# A minibinder for a strand-rich surface of a YncE family protein

The site on this YncE family protein from Mycolicibacterium hassiacum poses a mixed chemical problem. Nonpolar side chains lie among acidic and basic groups and an exposed strand edge, and any polar group that a binder covers needs a partner to replace the water it loses. All structures and outcomes here are computed predictions, and no binding has been measured.

Target sequence: MLVSISPDEEYFYLLRAGFAVEMATIDDGEPILGIIVPGAIPGALAAGPSGHVAYALSGEEQALYRLDFDNRTRDSLQLGVAPRRVVATDNYVFVGHDTQLSVVDVRSWTVISTLPLAAGTRDMALSADGSYLYVAGHQVVQVFSVADLVARVETEVAV

Starting binder, 79 residues: SLSDIDLDDYSEEELEEIMERAKEFKRQVAEKIKEARENGEKKKTYPDDEDDYPGYSGDLEFQVYLLVFAKKYGLIIDN

Predicted structure:
């Protein structure tokens, strides 16, 4: 079971592996909404840095889920490869896999880039200001500049 | 799986007890978060152990709770 706290610190998200993500109040645990995530991967939950949005991963569907608890909506995005971990900024979601990193543009809701990973994904984290992405794999931590990750999209579009 | 559960197999009393246990579980999670913050904990995401919560009834009753909650409050359920 994984717990994540909303950016306004008024709610928590509760990942129930294989089933769902729920939002409840920190004040008294009052349940607000639960959203089904079929085959939800244990340890894969990221609160968006603003609003009441959470991201989760489905192993069964090989998909990224965006869960909007304010609008009561669920969006899925097929990744085509088994995901392991997820972290999010306002503009991008980063999904770590066994051999690649997926960069998802939140606004278009598409995978805009994939990069190879040398040692897979056992865990992921953003730096405090969101400038760097750390991908912990087998005996290796890879460090990516977030600006460099997303700049590849502009180069590809110009061609 | 949620598709294998028929709420008609449960009495209203059984469903109420399941709902009460699920709500009590969330109250205890909320209290644990508040206690951690009073003790200076700053992390936003952490693992937790379901076995530390008395009255928690396991995966089947959690799935029944989700179906009841979805029918009353509009959860998004994948078919």

The binder's helix 1 lies across target F12 and I26, its short strand pairs with target M1 to I5, and its helix 2 meets target R16, F19 and E22. Each design makes several swaps in the running best, initially the starting binder, so no outcome isolates a single swap. Residues belong to the binder unless marked as the target's.

## The helix faces and the paired strand

With A30K+K44T+Q63F, predicted affinity falls sharply. In the starting binder, A30 rests against target I26, the backbone of K44 hydrogen-bonds to target I5, and Q63 contacts target F19. The model cannot place the variant reliably, so its new contacts are unknown. A long lysine may fit poorly where alanine brings helix 1 close to the target.

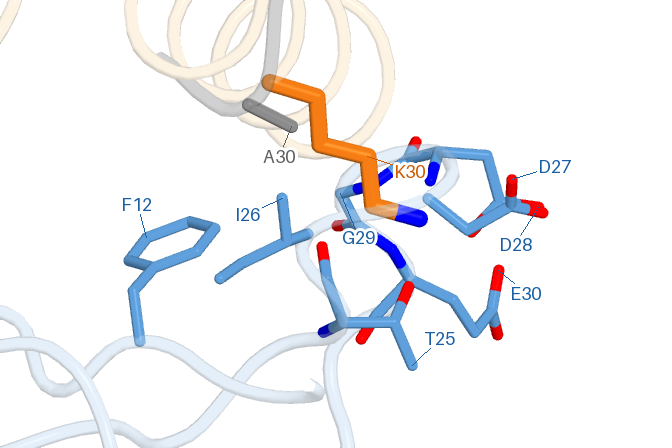
A30K laid onto the earlier design's pose near target I26, D27 and D28, with the old side chain gray, the new one orange and target residues blue. Here and below, any dashes link polar atoms that lie close in one sampled model; some don't hold up in repeat predictions, and the text doesn't count them.

K34M+Y53W+F62L is predicted to be deleterious. M34 still touches target I26 but cannot replace lysine's hydrogen bond to the backbone of target D27. Loop residue 53 shifts from target M1 to V3. On helix 2, the smaller L62 keeps target R16 and F19 but no longer reaches target E22.

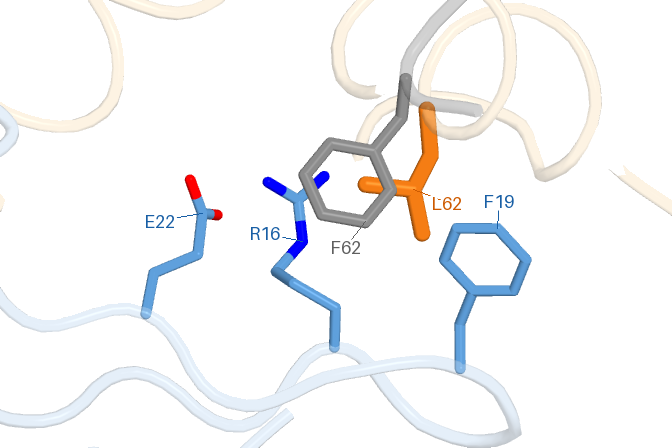
F62L beside target R16, F19 and E22.

The design E50M+D59I+Q63V is much less likely to bind, by the model. It removes the salt bridge from loop residue E50 to target R16 and replaces polar side chains near target F19 with branched hydrocarbons. No dependable binding geometry emerges. Lost charge pairing and the low helix propensity of valine are possible causes.

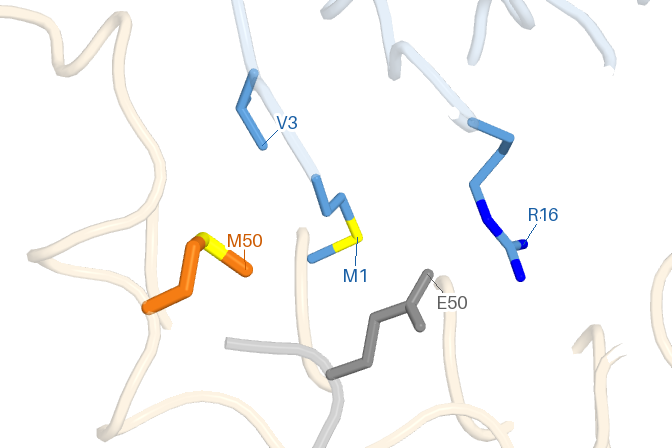
E50M laid onto the earlier design's pose, with target M1, V3 and R16.

Predicted affinity decreases with L2F+A30V+D78H. F2 meets target I36 as leucine does, and V30 adds target D28 to its contact with target I26, although K34 loses its own contact there. In the tail, H78 gives up aspartate's salt bridge to target R74, which a mostly neutral histidine is poorly suited to replace.

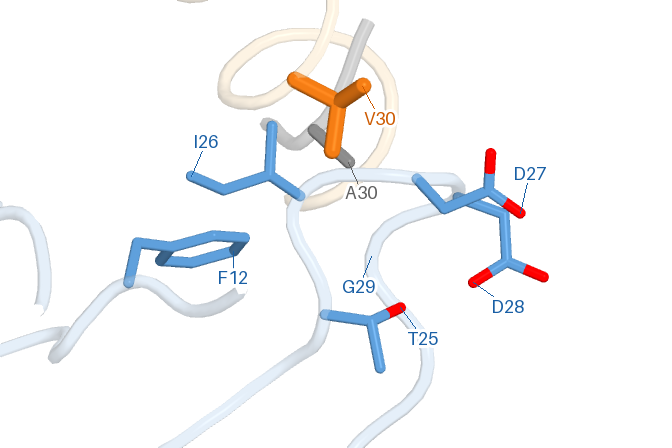
A30V near target F12, I26 and D28.

For F25W+F62W+L66V, predicted affinity falls. W25 keeps target M1 and L14 but loses target R16, while W62 keeps target R16 and F19 but loses target E22. Position 66 makes only glancing contact before and after. The larger rings thus bring no wider coverage in this design.

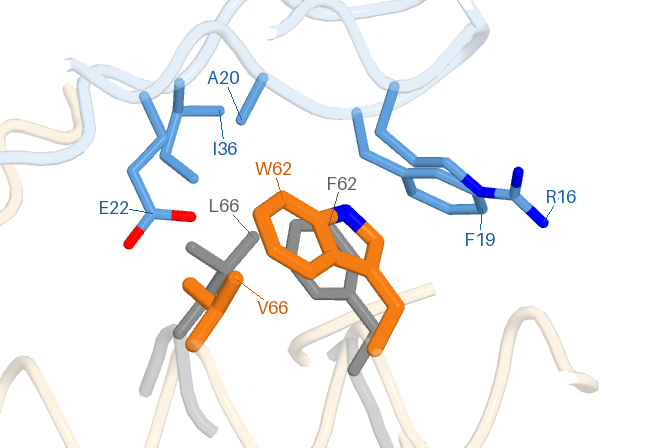
F62W and L66V among target R16, F19, A20, E22 and I36.

With P47R+D48F+Q63M, predicted affinity rises, and this design becomes the running best. On the strand, R47 retains target L2 and forms a salt bridge with target D123, despite the like charge of target R85 nearby. F48 preserves the backbone hydrogen bond to target M1 and extends its side-chain contact to target V3, a nonpolar patch that plausibly suits a phenyl ring better than a carboxylate. M63 stays against target F19. Elsewhere, the backbones of S57 and G58 gain hydrogen bonds to target R16.

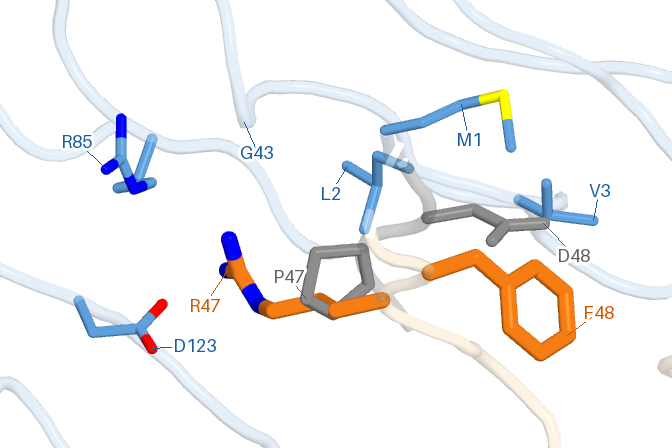
P47R and D48F with target M1, L2, V3, R85 and D123.

A30N+F62M+L75A is predicted to be strongly deleterious. N30 trades nonpolar contact with target I26 for a hydrogen bond to its backbone and contacts with target D28 and G29. M62 loses target A20 and E22, while position 75 remains peripheral. S57, G58 and D59 also lose their polar bonds to target R16, which suggests a disturbance at the start of helix 2.

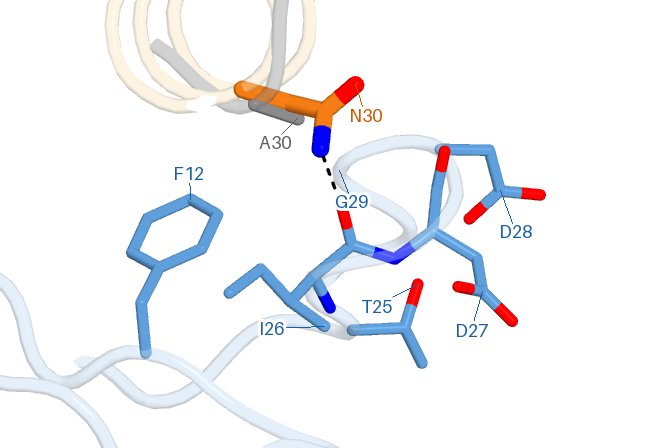
A30N beside target I26, D28 and G29.

A30F+K44R+R47M brings a large decrease in predicted affinity. F30 reaches only target I26, as alanine does, and R44 adds a hydrogen bond to the backbone of target I5. M47 lies against target M1 and L2 but forfeits the salt bridge to target D123. K23 and F25 lose target P31 and L14, respectively, perhaps because the bulk at position 30 shifts helix 1.

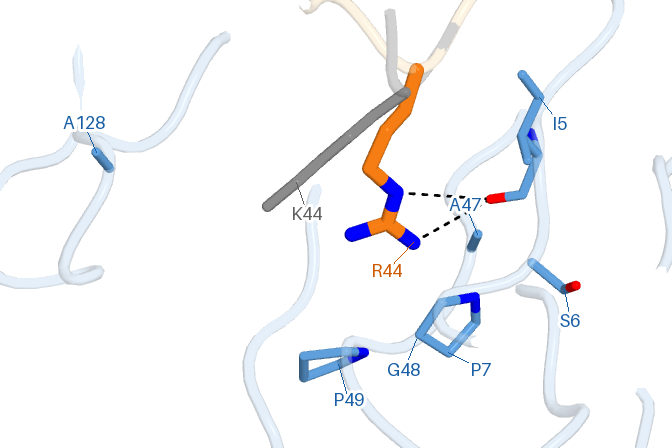
K44R near target I5, S6 and P7.

The model makes F25Y+F48V+F62W far less likely to bind. Y25 keeps the same partners, while V48 holds the strand pairing but loses side-chain contact with target M1. W62 exchanges target A20 for L14 and this time retains target E22, so losing that contact cannot explain every result at position 62. The salt bridge from K42 to target E9 also disappears.

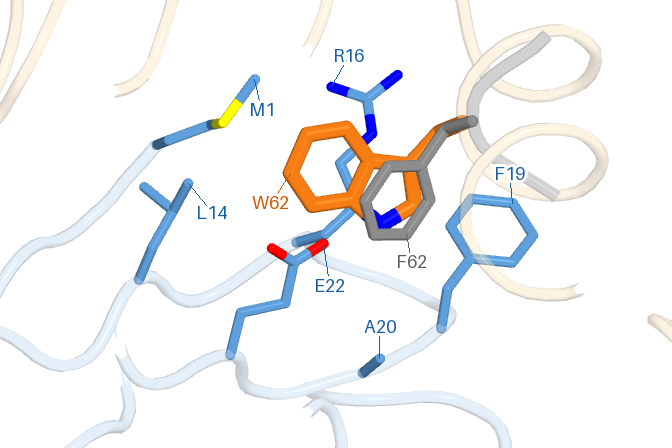
F62W among target L14, R16, F19, A20 and E22.

## The tail and the region around target R16

L75A+I77V+N79Q is predicted to be beneficial, and these swaps join the running best. A75, like the leucine it replaces, only grazes target L33 and G34. Position 77 moves its marginal contact from target I36 to R74, and position 79 leaves target P38 to skim target R74 as well. These contacts do not explain the gain. L75A also appears in the earlier A30N+F62M+L75A design, which hints that the loss there comes from its companions.

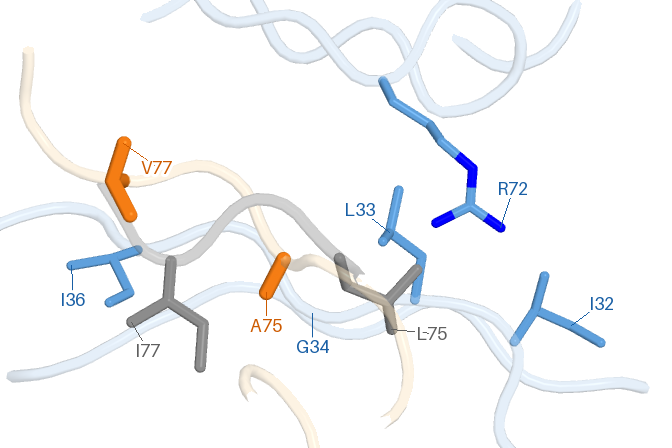
I77V and L75A near target L33, G34, I36 and R72.

Predicted affinity falls with Y56N+F62R+M63L. Loop residue Y56 contacts target M1 and hydrogen-bonds to target R16, whereas the shorter N56 hardly reaches that arginine. R62 puts a positive charge beside target R16 and loses target E22, while L63 remains on target F19. The salt bridge to target R16 passes from D59 to E50. Charge repulsion and the missing aromatic rings may both contribute.

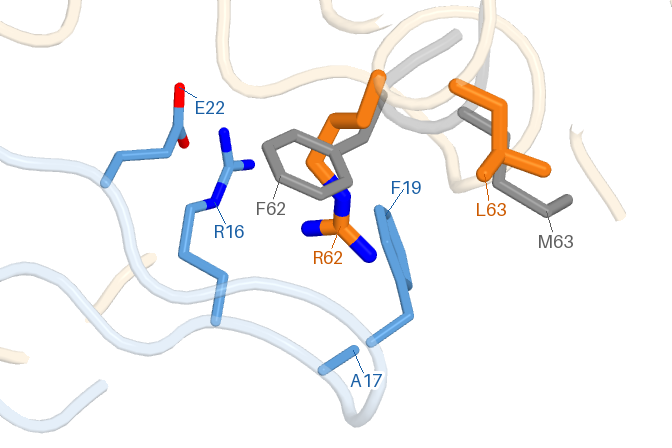
F62R and M63L beside target R16, F19 and E22.

With K26E+F48Y+Y56Q, predicted affinity decreases steeply. Reversing the charge at position 26 replaces a salt bridge to target E22 with a close approach of like charges, although E26 does pair with target R16. Y48 preserves the contacts of phenylalanine. Q56 largely withdraws from the target, and S57 and D59 lose their bonds to target R16. The new salt bridge appears insufficient to offset this disruption.

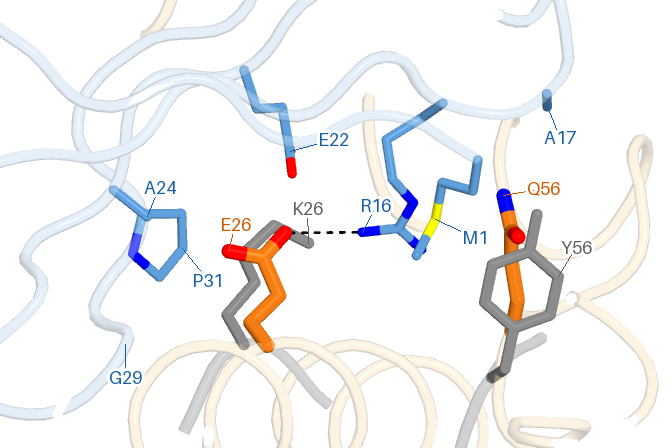
K26E and Y56Q with target M1, R16, E22 and P31.

The design K44W+Y65K+A75Y is less likely to bind, by the model. Each new side chain finds a partner: W44 spreads over target I5, P7 and E9, K65 turns a hydrogen bond with target E22 into a salt bridge, and Y75 hydrogen-bonds to that same glutamate. However, K65 also sits near the like charge of target R16, which loses its hydrogen bond with Y56 and its salt bridge with D59. These losses may outweigh the additions.

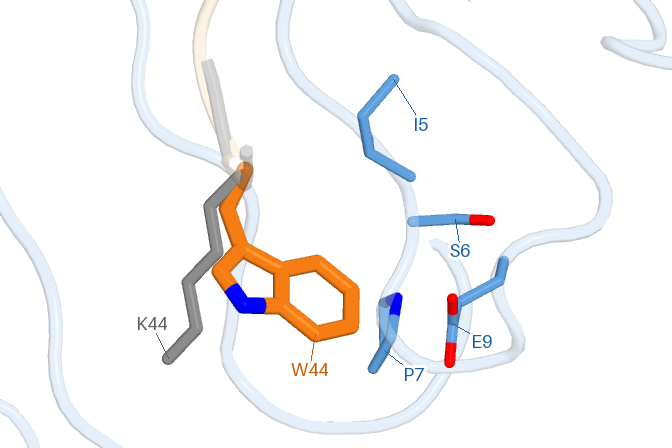
K44W beside target I5, S6, P7 and E9.

## Helix 1 and its neighbors

Predicted affinity falls markedly for R27F+K34V+K42I. F27 settles against target D28, which arginine only brushes. V34 loses the hydrogen bond to the backbone of target D27 and most of its contact with target I26, and I42 gives up the salt bridge to target E9. Replacing basic residues with hydrocarbons probably suits these acidic target loops poorly.

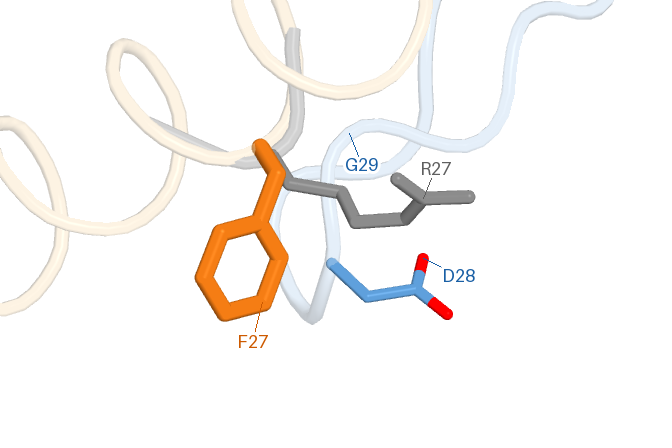
R27F next to target D28 and G29.

V29I+L60K+M63D is predicted to be highly deleterious. I29 keeps target F12 but, despite its greater size, loses target V3. Position 60 has no persistent target contact in either form. D63 places a carboxylate against target F19, where shedding water is likely to be costly, and Y56 separates from target M1 and R16.

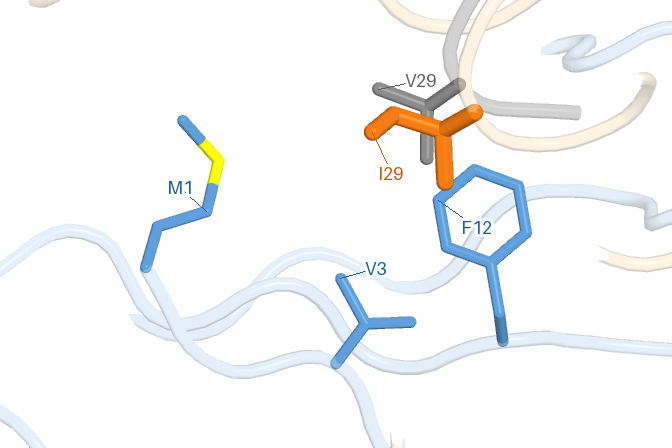
V29I among target M1, V3 and F12.

For I33V+Y46R+V77Y, the decrease in predicted affinity is large. The shorter V33 retains target I5 and I26 but no longer reaches target F12. R46 keeps the backbone hydrogen bond to target V3 while losing tyrosine's contact with target I5, and Y77 stays at the margin. Thinner nonpolar packing where helix 1 meets the strand is a plausible cause.

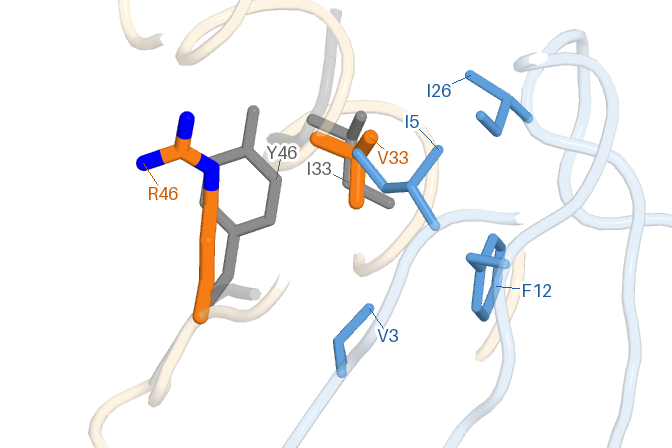
I33V and Y46R with target V3, I5, F12 and I26.

With K23R+R27A+M63V, predicted affinity decreases. R23 loses lysine's contact with target P31, position 27 stays only loosely near target D28 and G29, and V63 still meets target F19. S57 and D59 lose their bonds to target R16, although the local contacts do not show why.

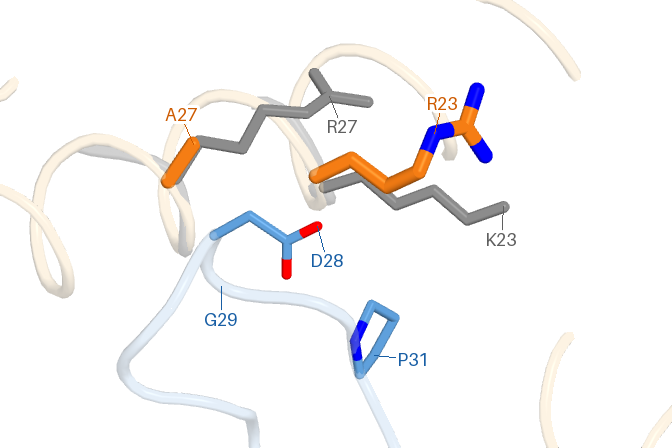
R27A and K23R near target D28, G29 and P31.

## The whole interface

The best design overall combines P47R+D48F+Q63M with L75A+I77V+N79Q. Its predicted affinity is far above that of the starting binder, and its interface is modelled with confidence.

Final sequence: SLSDIDLDDYSEEELEEIMERAKEFKRQVAEKIKEARENGEKKKTYRFDEDDYPGYSGDLEFMVYLLVFAKKYGAIVDQ

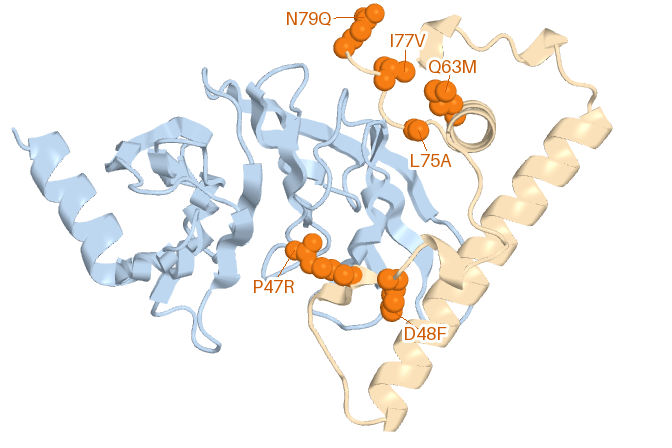
The final complex, with the target pale blue, the binder pale orange and side chains that differ from the start as orange spheres.

The predictions favor a binder that pairs the backbone of positions 44, 46 and 48 with the target's first strand and covers its nonpolar side chains with aromatic residues at 46 and 48. Arginine at 47 belongs to a favored combination, although its salt bridge to target D123 is not among the final contacts. On helix 1, they favor F25, V29 and I33 over the hydrophobic surface, a small alanine at 30, and lysines at 26, 34 and 42 facing target E22, the target D27 backbone and target E9.

Around target R16 and F19, the favored arrangement uses Y56, the backbones of S57 and G58, an acidic D59, phenylalanine at 62 and methionine at 63, with Y65 hydrogen-bonding to target E22. Small side chains suffice at tail positions 75 and 77. With the caveat that every swap comes in a group, the predictions argue against enlarging position 30, replacing F62, adding positive charge near target R16, placing an acid at 26 or 63, and stripping basic residues from beside the target's acidic loops.